# Nanobody substitutions against an HNH nuclease domain-containing protein

The target was an HNH nuclease domain-containing protein from Pseudomonadota.

Target sequence: MIEDGRERVAREIAIRRGQAGFRNQLLEAYGCCAMSGCTVASALEAAHIVPYQGPGTNHPSNGLLLRADLHTLFDLGLLSVDSETLQVLVAPDLDGTEYEALRGQPLHVDHASVSPSREALRLHRSFANL

Starting nanobody (numbered sequentially, not by an antibody scheme): QVQLQESGGGLVQPGGSLRLSCAASGSITDSNAVGWYRQAPGKQREPVAISYSPDNTKYAEPVKGRFTISRDNAQNKVYLQMNSLKPEDTAVYYCWLFDVEEDELSWGQGTQVTVSS

The predicted pose of the binder on its target:
Amino acid sequence: MIEDGRERVAREIAIRRGQAGFRNQLLEAYGCCAMSGCTVASALEAAHIVPYQGPGTNHPSNGLLLRADLHTLFDLGLLSVDSETLQVLVAPDLDGTEYEALRGQPLHVDHASVSPSREALRLHRSFANL
Amino acid sequence: QVQLQESGGGLVQPGGSLRLSCAASGSITDSNAVGWYRQAPGKQREPVAISYSPDNTKYAEPVKGRFTISRDNAQNKVYLQMNSLKPEDTAVYYCWLFDVEEDELSWGQGTQVTVSS
């Protein structure tokens, strides 16, 4: 059975609105890149700490607002966050690059209206080997 | 709070196989990440496998290609199939479930796996 084109479009709209809603919540909550402090909204993306698996994973505590390049490195496990100190962890693979300067820097969360889930951060770190 | 109970551990010879089971007291949903970690005597806990969803799994490097995590939605169970077991796989294996929406971590009591000739 070929899917009705109206149902496909409706499903796509709901997905985009859910993802846009997640980004808007993180923009409002963080105001800047959680790692770099960058305030240029067009350069910022909503990162899932535990990867997207449906609307349930779009909870703000499962998100970090990140500059696009840092989001990529976070998803690759080359950046992570210490769940106890909220400090940035950097893979040795990034030694000698500009990203090394992030190592040990605190997340920019002091003025955020939400806090990242410590358990989600622990899970992310577990498979980043940091 | 979901309760978890592991089973299927035991003594096995090198090269052997075991299948660990983890029974959850509640439904496993798309807001749940599930996984296994292990702890050998005198060592820190280390990750083994995680399932973000049935199609999105990750494995620690020492077990890649040998272990497989899976779910059974009808029975609210998580499994760890362990093949080609080595003495260094000897540990207590713990299953865990993280509910992203509730920000709640649940874990079991563990099951002993011993690989010895």

Every structure and binding outcome described here came from computation rather than experiment.

## F98N+L105K

The design carrying F98N+L105K was predicted to bind far more weakly than the starting nanobody, which remained the working design. In the binder's CDR3, Phe98 had packed against target Val50, Glu119, Ala120 and Leu123, and Leu105 against target Glu119. The substituted nanobody could not be placed reliably. Replacing two hydrophobic side chains with polar ones probably removed useful packing, although their effects were not separated.

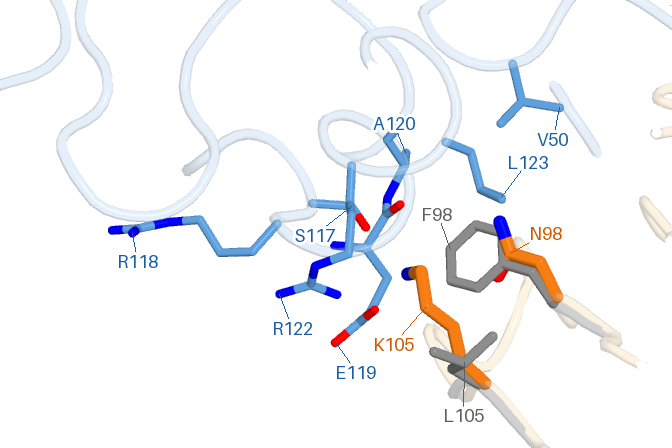
F98N+L105K is overlaid on the earlier pose near target Val50, Glu119, Ala120 and Leu123, with old side chains gray, new ones orange and target residues blue. The close-ups each come from a single predicted structure, whose polar contacts are dashed; some don't hold up in repeat predictions, and the text doesn't count them.

## S31L+Y52T

Predicted binding was weaker with S31L+Y52T, and the pair was dropped. Binder position 31 in CDR1 touched target Gly56 as either serine or leucine. In CDR2, binder Tyr52 had covered target loop residues Val50, Pro51 and Gln53, whereas threonine reached only Pro51, hydrogen-bonding to its backbone. Binder Val100 also lost contact with target Val50. The new hydrogen bond may have been poor compensation for the ring's broad surface.

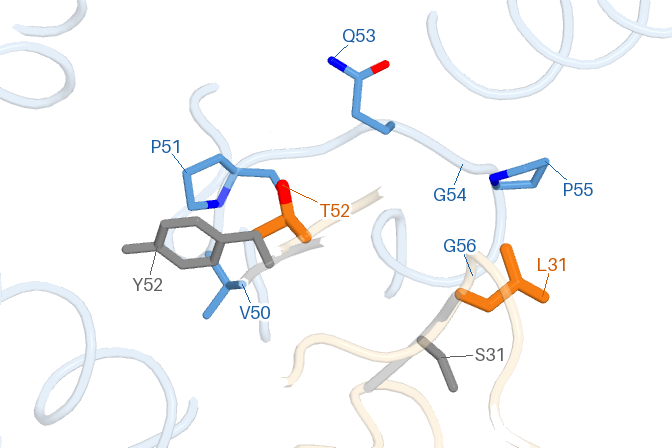
S31L+Y52T is shown with target Val50, Pro51, Gln53 and Gly56.

## A33P+E104R

A33P+E104R was expected to hurt binding and was not retained. Binder Ala33 in CDR1 had grazed target Val50, while proline lay against target Tyr52. CDR3 position 104 made no lasting contact in either form. Binder Tyr37 and Val100 gained contacts with target Ser126 and Tyr52, respectively. However, binder Tyr52 lost target Gln53, and binder Phe98 and Val100 both lost target Val50, suggesting a poorer fit around that loop.

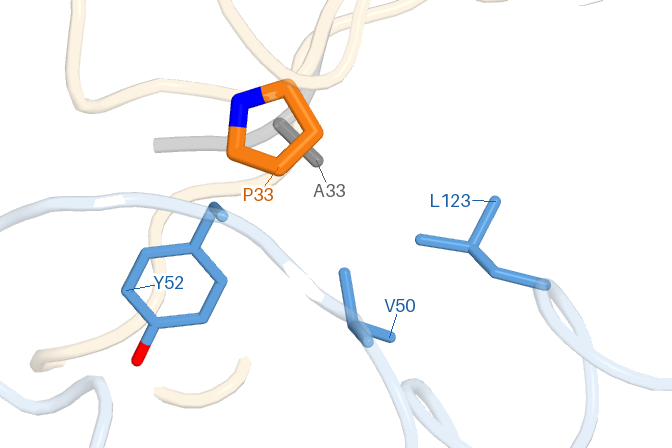
A33P is shown with target Val50, Tyr52 and Leu123.

## F98Y

F98Y left predicted binding essentially unchanged, and the working design kept Phe98. Tyrosine preserved the packing against target Val50, Glu119, Ala120 and Leu123 and added a hydrogen bond to target Ser117. The shared aromatic ring appeared to be what mattered, perhaps because the extra bond only repaid the cost of removing water from the hydroxyl.

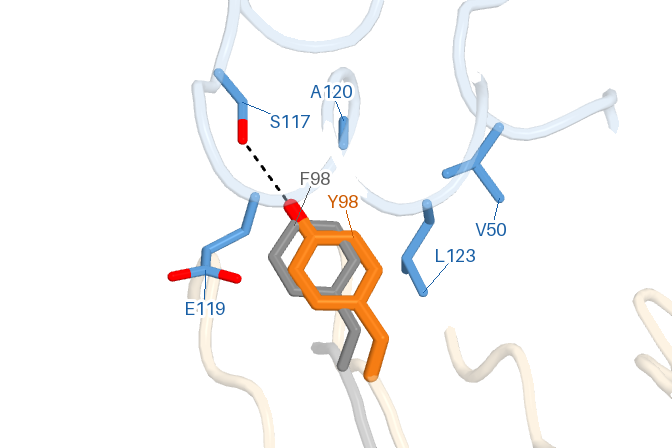
F98Y is shown among target Val50, Ser117, Glu119, Ala120 and Leu123.

## Y59F+D103Y

With Y59F+D103Y, predicted binding was much weaker, and the design was set aside. Binder Tyr59 in CDR2 had only brushed target Phe127, whereas binder Asp103 in CDR3 had hydrogen-bonded to target Ser117. No dependable pose emerged afterward. Exchanging a small, charged hydrogen-bond acceptor for a bulky ring was a plausible cause, but this pair alone could not establish it.

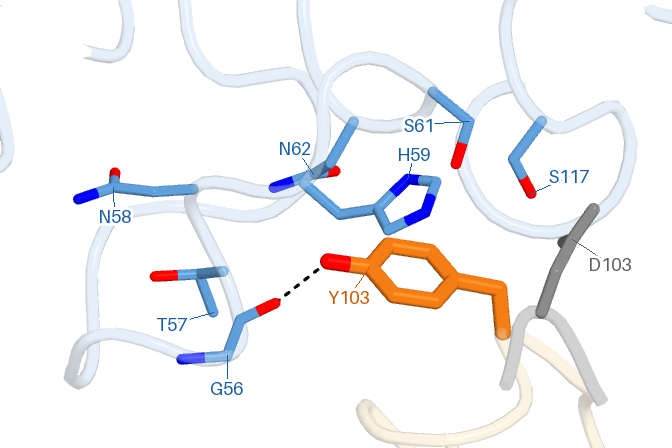
D103Y is shown with target His59, Ser61, Asn62 and Ser117.

## D103E

D103E alone was expected to hurt binding severely, so binder Asp103 stayed. Glutamate kept the negative charge and added just one methylene, yet the binding pose became uncertain. Charge was therefore apparently insufficient, and the hydrogen bond to target Ser117 probably depended on the shorter reach of aspartate.

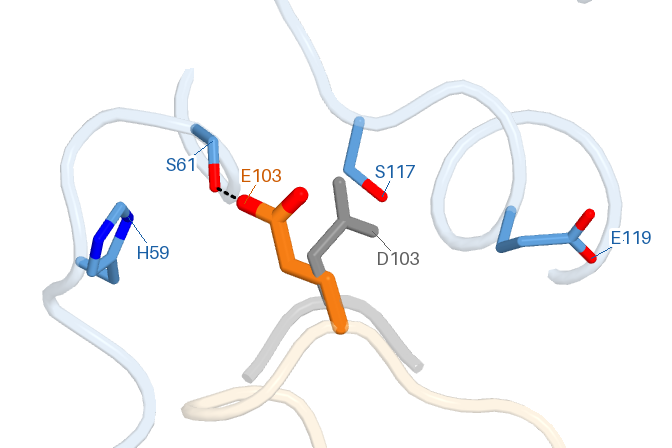
D103E is shown near target His59, Ser61, Ser117 and Glu119.

## F98G+L105K

The F98G+L105K design was predicted to bind far more weakly and was discarded. Glycine removed the binder ring that had bridged target Val50 and the helix bearing Glu119, Ala120 and Leu123, and no convincing complex was obtained. Binder Lys105 might in principle have paired with target Glu119, but any such attraction was evidently too little. Because L105K was again present, the cost of losing binder Phe98 remained unresolved.

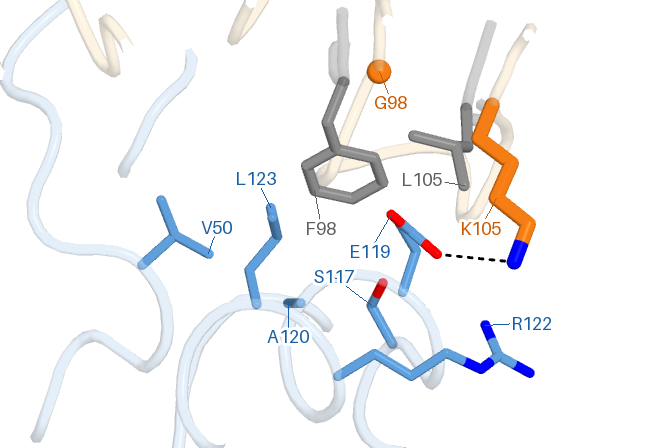
F98G+L105K is shown with target Val50, Glu119, Ala120 and Leu123.

## Y59R+F98I

Y59R+F98I gave weaker predicted binding, leaving the working design unchanged. Binder Arg59, like tyrosine, made only marginal contact with target Phe127. Binder Ile98 held on to target Glu119 and Leu123 but lost Val50 and Ala120, while binder Ile50 gained contact with target Leu123. A branched aliphatic side chain seemed to fill this site less completely than a ring, although the arginine may also have contributed.

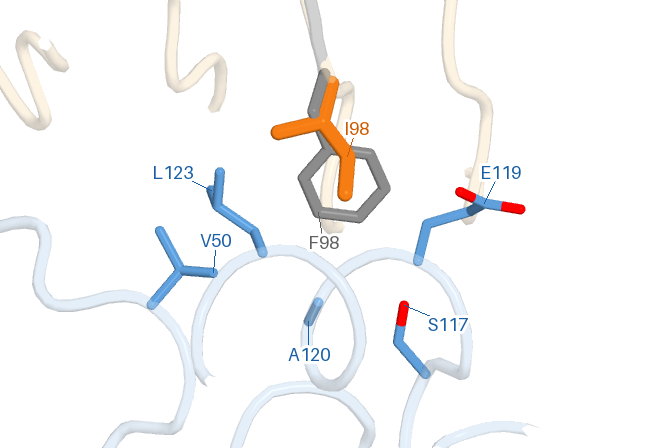
F98I is shown among target Val50, Glu119, Ala120 and Leu123.

## D30N+V100N

Predicted binding was far weaker for D30N+V100N, which was not carried forward. Binder Asp30 in CDR1 had lightly touched target Gln53, Gly54 and Thr57, while binder Val100 in CDR3 had nestled against target Val50, Thr57 and Asn62. The new design had no trustworthy pose. A polar amide at position 100 may have been costly to bury where valine's methyl groups had sat.

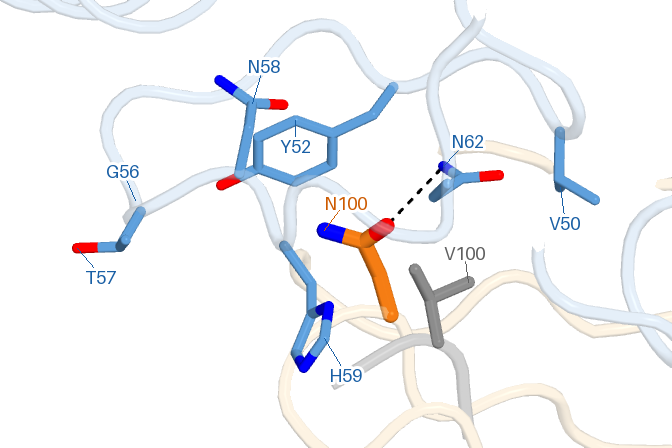
V100N is shown with target Val50, Thr57 and Asn62.

## P54V+Y59F

The P54V+Y59F design was predicted to bind more tightly and became the working design. In the binder's CDR2, position 54 had no persistent target contact before or after, and Phe59 skimmed target Phe127 just as tyrosine had. The contacts did not explain the gain, and neither substitution could be credited alone. Tolerance of Y59F here did point to D103Y as the likelier problem in the earlier pair.

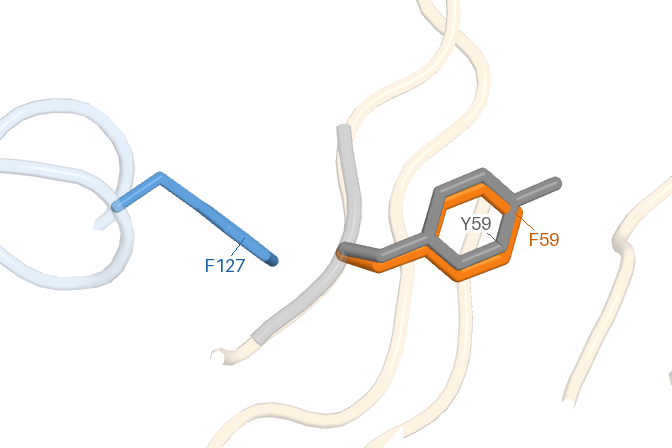
Y59F is shown beside target Phe127.

## D30N+V100I

D30N+V100I made no appreciable difference to predicted binding and was not adopted. Binder position 30 kept its faint contacts with target Gln53 and Thr57, and binder Ile100 met target Val50, Thr57 and Asn62 as valine had. The contrast with D30N+V100N, although made on a different working design, suggested that position 100 needed a hydrophobic side chain and had room for an extra carbon.

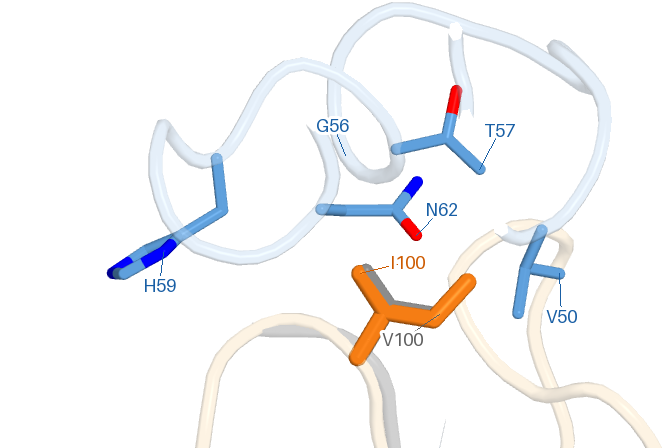
V100I is shown with target Val50, Thr57 and Asn62.

## L105Y

L105Y was expected to hurt binding greatly and was rejected. Binder Leu105 had rested against target Glu119, but with tyrosine the nanobody's position could not be assigned with confidence. The rigid, wider ring may have been hard to accommodate against the target helix.

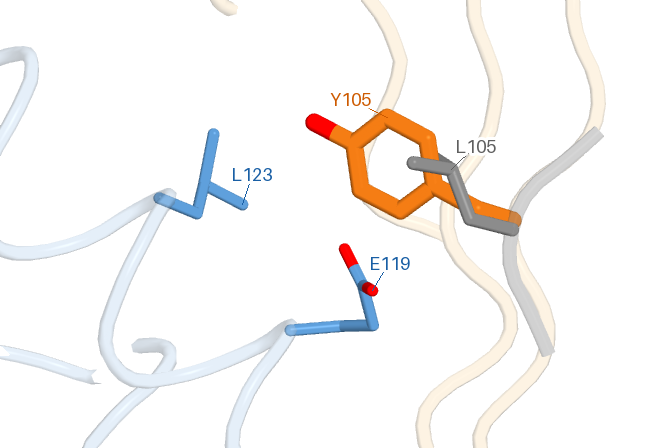
L105Y is shown beside target Glu119 and Leu123.

## L105M

Predicted binding was stronger with L105M, which joined P54V+Y59F in the working design. Binder Met105 contacted target Glu119, as leucine had, so no new partner accounted for the gain. Its flexible, unbranched chain may have fitted the aliphatic part of the glutamate more closely, without the bulk of tyrosine or the charge of lysine.

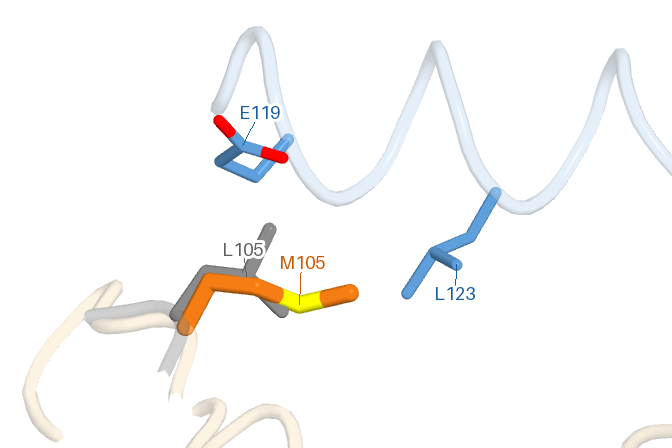
L105M is shown beside target Glu119 and Leu123.

## I50T+S53T

The I50T+S53T design was predicted to bind much more weakly and was not kept. In CDR2, binder Ile50 had leaned on target Phe127, whereas threonine made no stable target contact. Binder position 53 touched target Gln53 as either serine or threonine. Lost hydrophobic packing on the phenyl ring was the simpler explanation, though an effect of S53T was not excluded.

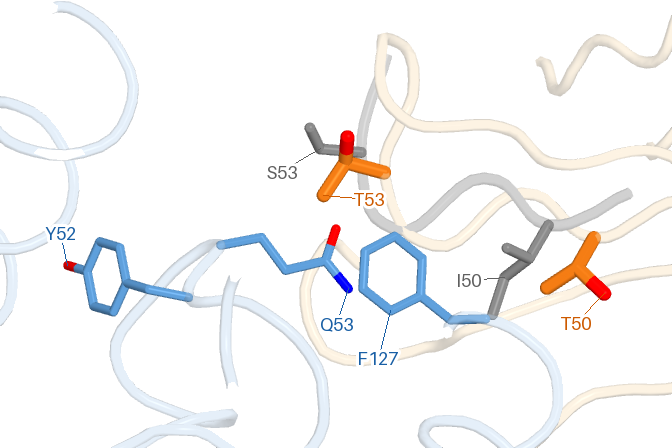
I50T+S53T is shown with target Tyr52, Gln53 and Phe127.

## I50V+K58D

I50V+K58D was expected to help binding and entered the working design. Both CDR2 positions contacted target Phe127 before and after. Valine resembles threonine in shape yet kept this contact, supporting a need for nonpolar character at binder position 50. K58D shortened a side chain and reversed its charge, but the unchanged contacts did not reveal which substitution helped, or why.

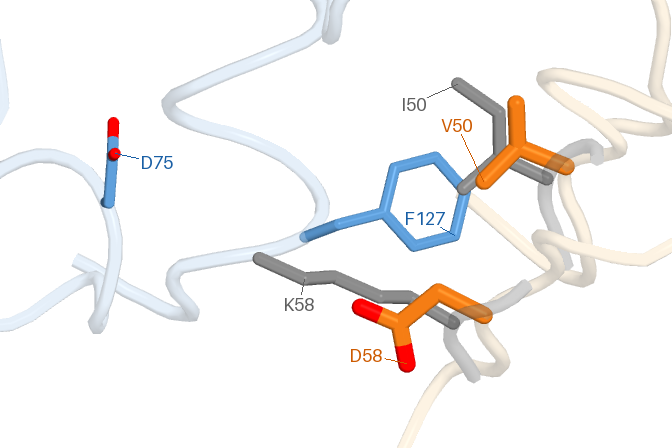
I50V+K58D is shown with target Asp75 and Phe127.

## I50V+P54V+K58D+Y59F+L105M

The best design overall combined I50V+P54V+K58D+Y59F+L105M. It was predicted to bind far more tightly than the starting nanobody, and its interface was modelled with confidence.

Final sequence: QVQLQESGGGLVQPGGSLRLSCAASGSITDSNAVGWYRQAPGKQREPVAVSYSVDNTDFAEPVKGRFTISRDNAQNKVYLQMNSLKPEDTAVYYCWLFDVEEDEMSWGQGTQVTVSS

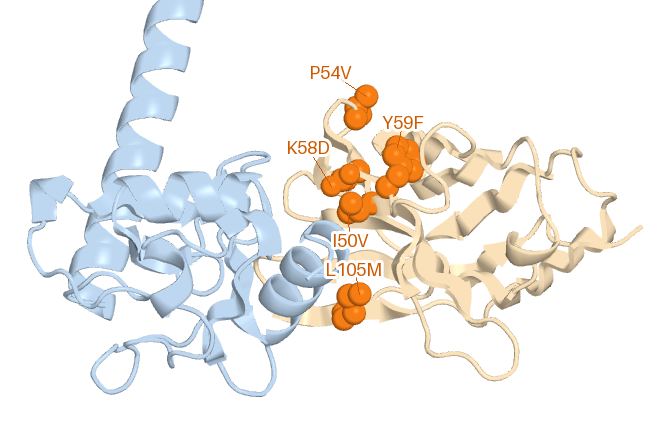
The final complex is shown with the target pale blue, the binder pale orange and the substituted side chains as orange spheres.

The predictions favored preserving the binder's CDR3 core. This meant an aromatic ring at 98 between target Val50 and the helix bearing Leu123, valine or isoleucine at 100 against target Val50, Thr57 and Asn62, and aspartate at 103 for target Ser117. Against target Glu119, methionine was preferred to leucine at binder position 105.

In the binder's CDR2, they favored Tyr52 across the target loop from Val50 to Gln53, and an aliphatic residue at 50 against target Phe127. Binder Val54, Asp58 and Phe59 were supported only as members of pairs. Other final contacts were never tested by substitution: binder Tyr37 hydrogen-bonded to target Ser126, binder Pro47 met target Ser126 and Phe127, and binder Trp96 and Glu101 met target Leu123 and Gly56, respectively.

The predictions argued most directly against D103E and L105Y. With less certainty, because the substitutions came in pairs, they also disfavored nonaromatic residues at binder position 98, polar residues at 50 or 100, threonine at 52, proline at 33, tyrosine at 103 and lysine at 105. Overall, keeping well-fitted nonpolar contacts appeared to matter more for predicted binding than adding hydrogen bonds.